The target is a mobilization protein from an unclassified Sphingomonas, possibly a single domain of it.

Target sequence: MAETKLSQREKLLEQRRQLAARIAALDAREKSQERKVDTRRKILIGGAINASIKRGKFTEEQLMSILNRELFATRDREVFGLPPRPDGLTKPPRGDAANVGSDDQ

Starting nanobody, numbered sequentially rather than by an antibody scheme: QVQLQESGGGLVQPGGSLRLSCAASGSLTSGGNVGWYRQPPGKQREWVATIFKDGRKQYADSVKGRFAISRDNAKNTVYLQMNDLKPEDTAVYYCNAGSLFRQSWGQGTQVTVSS

Structure prediction before any mutation:
């Protein structure tokens, strides 16, 4: 019983690598699902505001005012017909919900 | 769906003038912001001017004092008067208009400033 392709230690290291890869794959699936749910939440928020506008409970002017205040990147502002910010900022100021807008690249 | 049609481009000498028009075939130009953008050869599209729903106007620094945006709601048309044109103003000019939830782009009109 002398014939193995790998030492016992090398076999255990390979098994550890394979298990680590499986865990990483499961973690990636969970992260992907979390992103999908987060995206759906954003879509639902937009839809609810849209419906509120149709009912006269929220105005297009109110929404545009929010977008003009909260959007920084020129390409995002362009989506709504907004010019670049007059203050020249292209990123949210640090200290107000600092981690919220930076993920939306 | 709104369709936009730019016109008024052409070849002009430095110091000359052109008036661009953006005519809408739908109901949306009086309901939202209208902007002019340009894409110089080999460069990214850049903002030029915007007329807001309430009539306020804003201009890129590079065109302030030379360009004037205006709107004729009766004709459903937005204009860009371009004066004192310079070679760096050479670009395809696009208008952009629409509602909060849908924007339309025109197909563009070429402006060439060359001696």
């Amino acid at each position: 019983m002398a014939e193995t392709k790998l030492s016992q230690r090398e076999k255990l290291l390979e098994q550890r690598r394979q298990l680590a890869a499986r865990i990483a794959a499961l973690d990636a699936r969970e992260k992907s699902q979390e992103r999908k749910v987060d995206t759906r939440r954003k879509i639902l928020i937009g839809g609810a505001i849209n419906a509120s506008i149709k009912r006269g409970k929220f105005t297009e002017e109110q929404l545009m005012s929010i977008l003009n205040r909260e959007l920084f990147a020129t390409r995002d502002r362009e989506v709504f017909g907004l010019p670049p910010r007059p203050d020249g900022l292209t990123k949210p100021p640090r200290g107000d919900a600092a981690n919220v807008g930076s993920d939306d690249q | 769906q709104v369709q936009l049609q730019e016109s008024g481009g052409g070849l002009v000498q430095p110091g000359g003038s052109l008036r661009l028009s953006c005519a809408a075939s739908g109901s949306l130009t009086s309901g939202g912001n209208v902007g002019w953008y340009r894409q110089p050869p080999g460069k990214q599209r850049e903002w030029v001017a915007t007329i807001f729903k309430d009539g306020r106007k804003q201009y890129a620094d590079s065109v302030k004092g030379r360009f004037a945006i205006s709107r004729d709601n009766a004709k459903n048309t937005v204009y860009l008067q371009m004066n004192d044109l310079k070679p760096e103003d050479t670009a395809v000019y696009y208008c952009n208009a629409g509602s909060l939830f849908r924007q339309s782009w025109g197909q563009g009109t070429q402006v060439t400033v060359s001696s």

All structures and outcomes here are computed predictions of the binding interface, not measurements.

The binder with N33T + F52Q + K53R + Q58V is predicted to underperform the reference, meaning the best design so far, here the starting nanobody. No reliable pose emerges. Of the replaced residues, only F52 in CDR2 has a firm contact, against target P83, while the others just graze the target. Losing an aromatic ring against proline may be the cost, though the four substitutions cannot be separated.

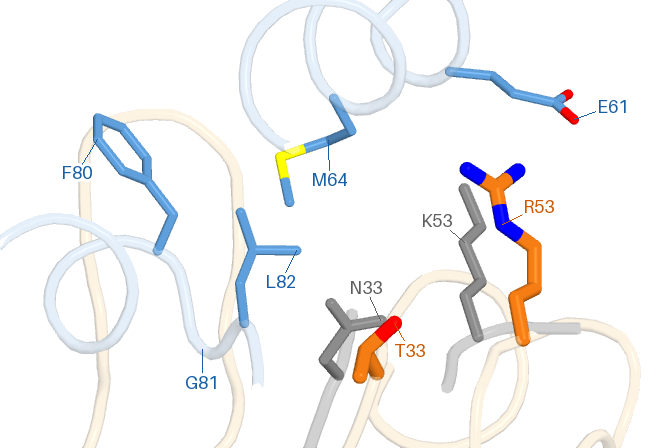
N33T and K53R near target E61, M64 and F80 to L82, with old side chains gray, new ones orange and target residues blue. Throughout, dashed lines are the polar contacts of just the one model drawn; the description keeps to bonds found in a majority of the models.

Predicted affinity after N33G + N96S + L100I + F101P is sharply reduced, and the model cannot place the binder with confidence. In the reference, CDR3 sets L100 against target L63 and M64, and F101 against target N50 and I53. Proline removes that ring and constrains the backbone, which could disturb both helical contacts.

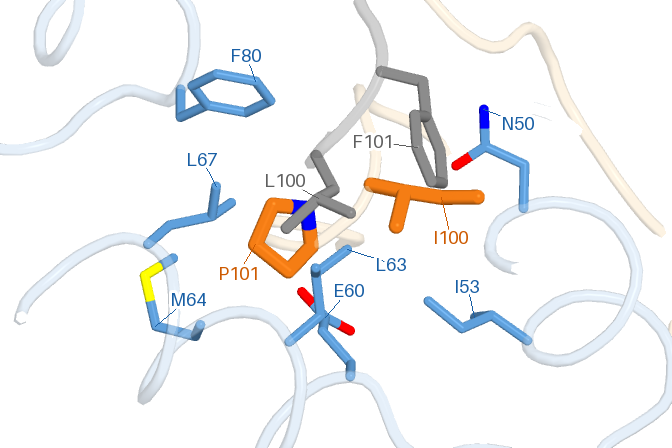
L100I and F101P near target N50, I53, L63 and M64.

On this prediction, T50H + Q103M would make binding weaker. Binder H50 still rests on target P83. In CDR3, M103 covers target V79 to G81 but cannot make glutamine's hydrogen bond to the target E78 backbone, and framework W105 also leaves E78. Binder Q58 gains a hydrogen bond to the target P84 backbone and contact with P86, apparently too little to compensate.

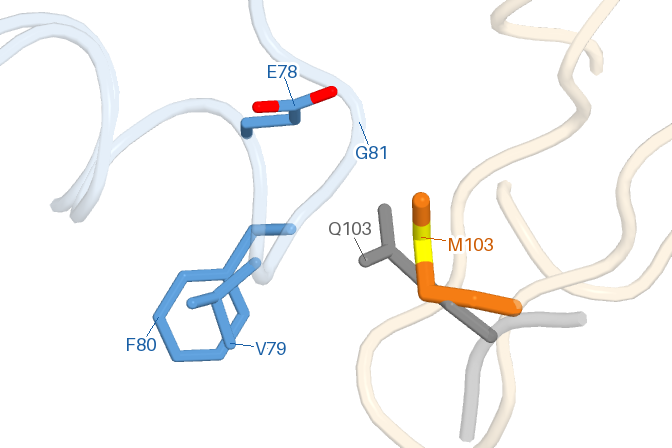
Q103M beside target E78 to G81.

The variant with T50F + L100M is expected to fall far short of the reference, and it has no dependable pose. A large ring may crowd the spot where binder T50 meets target P83, and flexible methionine may fit target L63 and M64 less well than leucine. Either could be responsible.

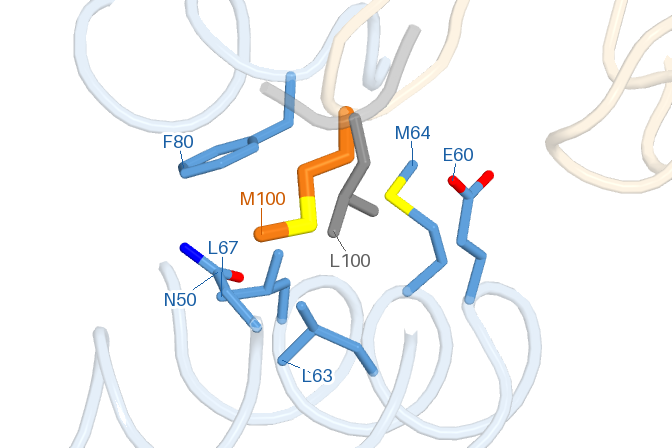
L100M near target E60, L63 and M64.

Modelled affinity drops steeply after F52L + K53R + F101W + Q103G, again without a credible pose. Three established binder contacts change together: position 52 loses its ring against target P83, position 101 brings a bulkier ring to target N50 and I53, and position 103 loses the side chain that reaches target E78 to F80.

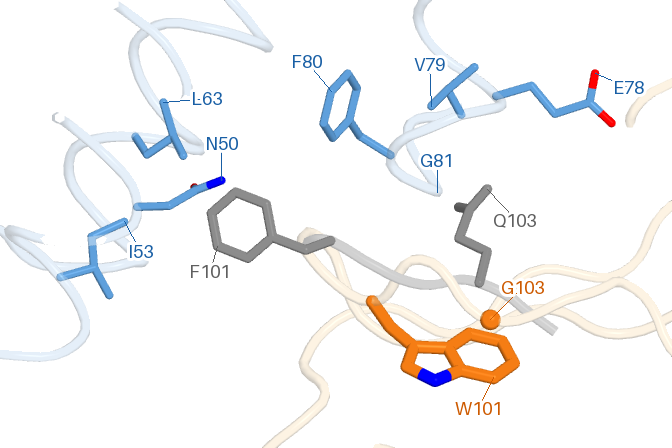
F101W and Q103G near target N50, I53 and E78 to G81.

By this calculation, T50N + Q103S would leave binding about the same, so the reference stands. Binder N50 keeps the contact with target P83. Serine gives up glutamine's packing and its bond to target E78 but hydrogen-bonds to the V79 backbone, while binder N33 gains a bond to the target F80 backbone. These exchanges may roughly cancel.

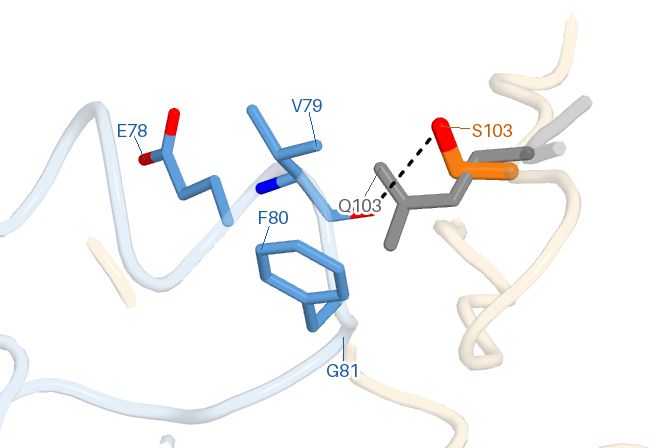
Q103S beside target E78 to G81.

The binder with N33D + N96F is predicted to do much worse than the reference and cannot be positioned reliably. Both asparagines lie at the edge of contact near target G81. Aspartate could be unwelcome among backbone carbonyls, and phenylalanine may be too large at the base of CDR3, but such faint original contacts do not settle the cause.

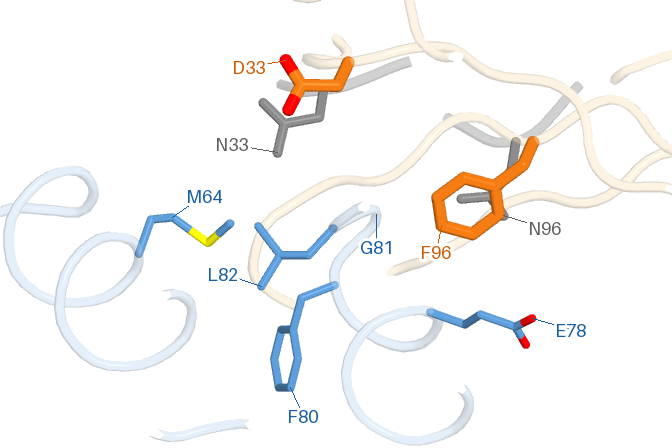
N33D and N96F near target M64, E78 and F80 to L82.

Computed affinity after N33E + T50L + Q58M + Q103I is greatly reduced, with no trustworthy pose. The variant again brings an acid to binder position 33 and a larger hydrophobic group to position 50, and it removes the hydrogen bond from Q103 to target E78. The shared features are suggestive, but none is isolated.

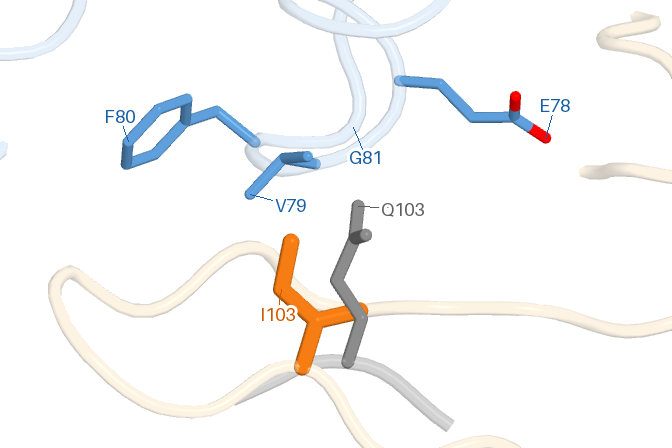
Q103I beside target E78 to G81.

On this prediction, N33Y + N96P + L100G + F101Y would weaken binding severely. The model finds no convincing placement. Glycine strips away the side chain that meets target L63 and M64, and proline may distort the base of CDR3. With changes this drastic, little can be learned about either tyrosine.

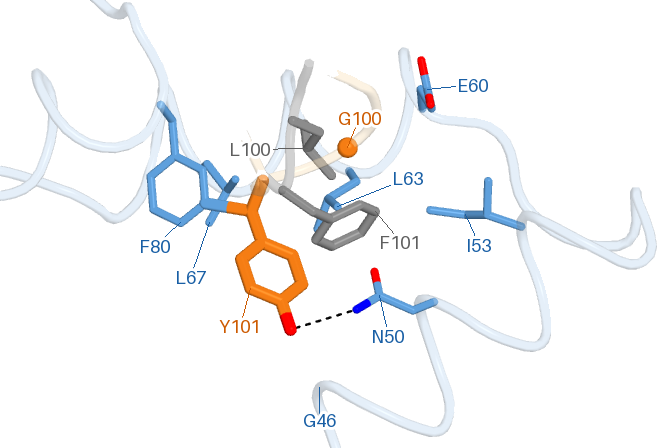
F101Y and L100G near target N50, I53, E60 and L63.

The variant with F101Y + Q103L is predicted to outbind the reference and replaces it. Binder Y101 stays on target N50 but leaves I53, while L103 keeps target V79 and loses both F80 and the hydrogen bond to E78. The contacts shrink, so they do not explain the gain, although a hydroxyl could suit the polar target N50. F101Y is evidently tolerable, which points to its companions in the preceding variant.

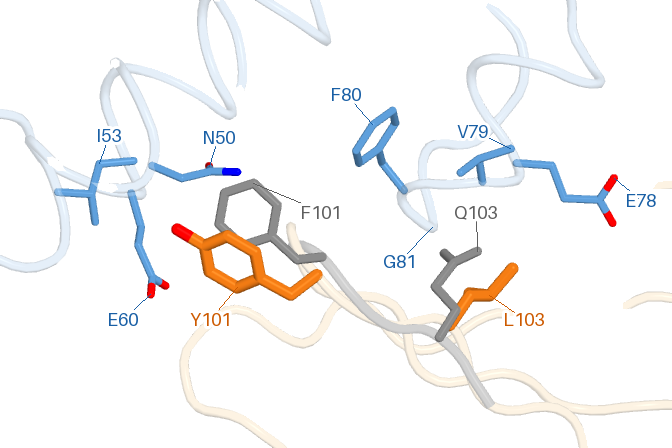
F101Y and Q103L near target N50, I53, E60 and V79.

Predicted affinity improves after G32Y + N33V + K57L + S99G, and all four are carried forward. In CDR1, Y32 lies across target E61, M64 and L82, where glycine made no lasting contact. V33 packs against target G81, replacing the backbone hydrogen bond that N33 makes in the reference. Binder G99 forms a main-chain hydrogen bond with target F80, and L57 stays off the interface.

Binder Q58 also engages target P83 and P86 and bonds to the P84 backbone. Meanwhile, binder R45 loses its salt bridge to target E78, W105 leaves the same residue, and L103 slips off target V79. The new contacts plausibly outweigh those losses, though no single substitution can take the credit.

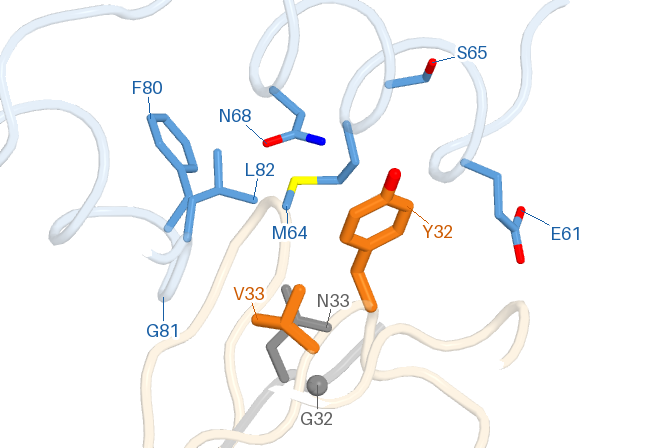
N33V and G32Y near target E61, M64, G81 and L82.

According to the model, V33L + F52G + G99D + Y101L would make binding much weaker. The pose shifts. G52 loses target P83, D99 trades the bond to target F80 for a like-charge approach to E60, and L101 cannot keep the hydrogen bond that Y101 makes to target N50 in the reference. L33 moves from target G81 to M64, while binder Y32 leaves M64 and L82 and binder T50 leaves P83. Salt bridges from binder R45 to target E78 and from binder K53 to target E60 do not rescue it.

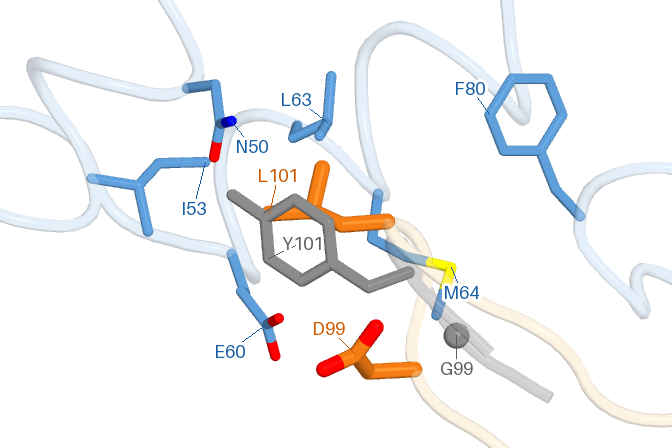
Y101L and G99D near target N50, E60 and F80.

The binder with G31F + L100V is expected to outperform the reference and takes its place. V100 meets the same target residues as leucine, E60, L63 and M64, and binder position 31 has no steady contact before or after. The contacts leave the gain unexplained. A more compact fit at 100 or a less flexible CDR1 are possibilities.

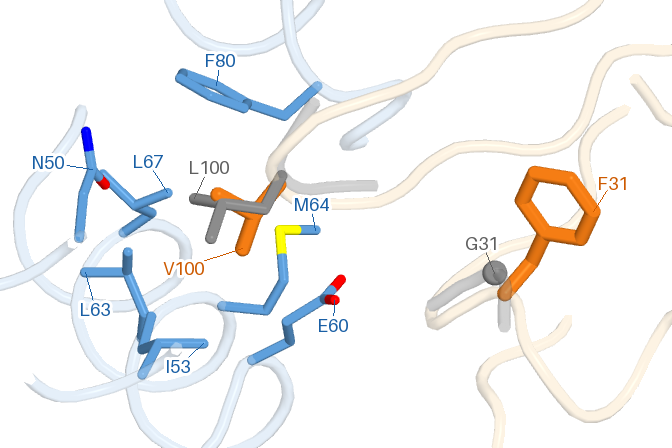
L100V and G31F, with target E60, L63 and M64 among the residues drawn.

Computed affinity after Y32E + R102N is essentially unchanged, and neither is kept. Binder E32 still lies against target E61 and M64, but loses L82 and comes close to the like-charged E60. Binder V33 picks up target M64, perhaps offsetting this, while position 102 stays out of contact. An aromatic ring at 32 therefore seems not to be essential.

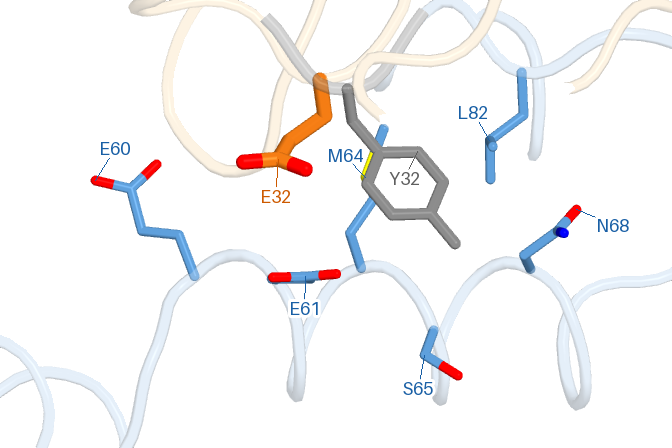
Y32E near target E60, E61, M64 and L82.

On this prediction, Y32D + N96V + Y101H + R102P would weaken binding. The shorter acid at binder position 32 also approaches target E60, but keeps only M64 of tyrosine's partners. H101 hydrogen-bonds to target E60 and abandons N50, while V96 and P102 make no steady contact. Binder F52 gains target L82 and L103 gains target F80. Since glutamate at 32 is tolerated, charge alone is an unlikely explanation, and lost reach at 32 and 101 may matter more.

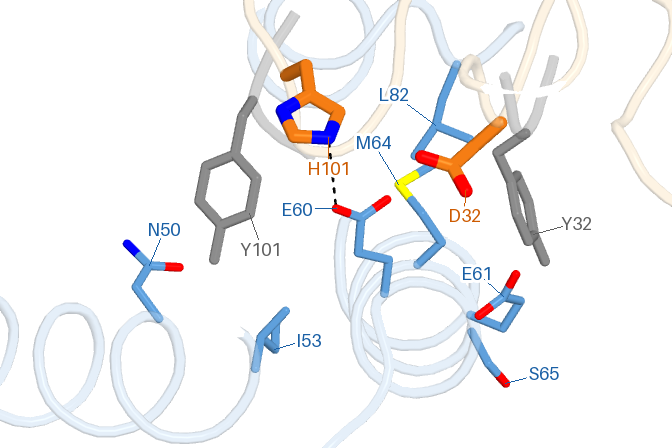
Y32D and Y101H near target N50, E60, E61 and M64.

The variant with Y32K + V33T + Q58H + L103R is predicted to underperform the reference. Binder K32 forms a salt bridge with target E61 and touches E60 and M64, but loses L82. T33 and R103 add hydrogen bonds to the target backbone at G81 and E78 respectively, and binder R45 regains its salt bridge. H58, however, loses target P83 and the bond to P84, and only brushes P86. That loss may outweigh the added polar pairs, which must pay for displacing water.

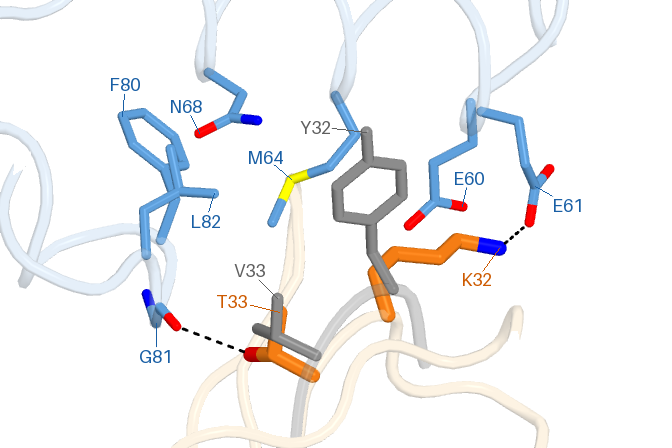
Y32K and V33T near target E60, E61, M64 and G81.

Modelled affinity after V33Q + T50V + Q58K + Y101M is sharply reduced. Binder V50 hardly reaches target P83, K58 leaves the P83 to P86 stretch, and Y32 loses target L82. M101 packs on target N50 and K54, without tyrosine's hydrogen bond or its contact with E60. Q33 bonds to the target G81 backbone, V100 gains a backbone hydrogen bond to target E60, and framework Y37 and R45 return to target E78. The loosened hold on the proline-rich loop is a plausible cause of the drop.

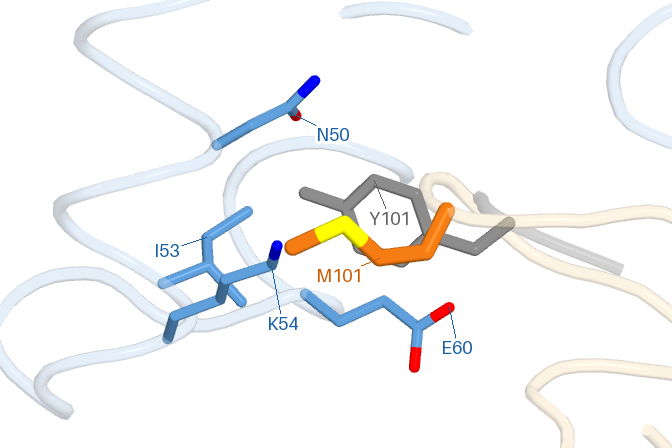
Y101M near target N50, I53, K54 and E60.

The best design carries G31F + G32Y + N33V + K57L + S99G + L100V + F101Y + Q103L. It is predicted to bind far better than the starting nanobody, with moderate confidence in the modelled interface.

Final sequence: QVQLQESGGGLVQPGGSLRLSCAASGSLTSFYVVGWYRQPPGKQREWVATIFKDGRLQYADSVKGRFAISRDNAKNTVYLQMNDLKPEDTAVYYCNAGGVYRLSWGQGTQVTVSS

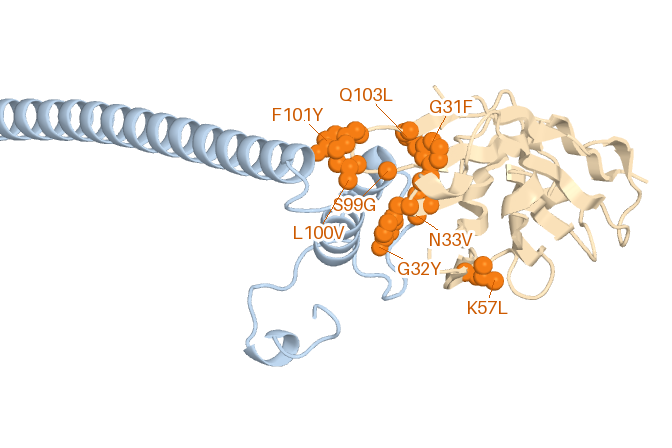
The final complex, with the target pale blue, the binder pale orange and side chains that differ from the start as orange spheres.

The predictions favor a binder that holds both the target's helical surface and its G81 to P86 loop. On the helices, a compact hydrophobic valine at binder position 100 suits target E60, L63 and M64, and tyrosine at 101 offers both packing and a hydrogen bond to target N50. Binder position 32 appears to need enough reach to cover target E61 and M64. Tyrosine also reaches L82, though a glutamate variant does about as well. Binder K53 adds contact with target E61.

On the loop, the favored arrangement sets binder V33 against target G81 and gathers W47, F52 and a small polar residue at 50, threonine or asparagine, around target P83. Glutamine at binder position 58 extends the hold to target P86 and bonds to the P84 backbone. Position 103 is more permissive, and contacts with target E78 appear dispensable.

The predictions argue against replacing binder F52 or Q58, putting bulky or hydrophobic residues at 50, introducing proline into CDR3, or giving up the six-membered ring at 101. Extra salt bridges do not make up for lost packing in these variants. Every variant combines substitutions, so these preferences remain inferences about individual positions.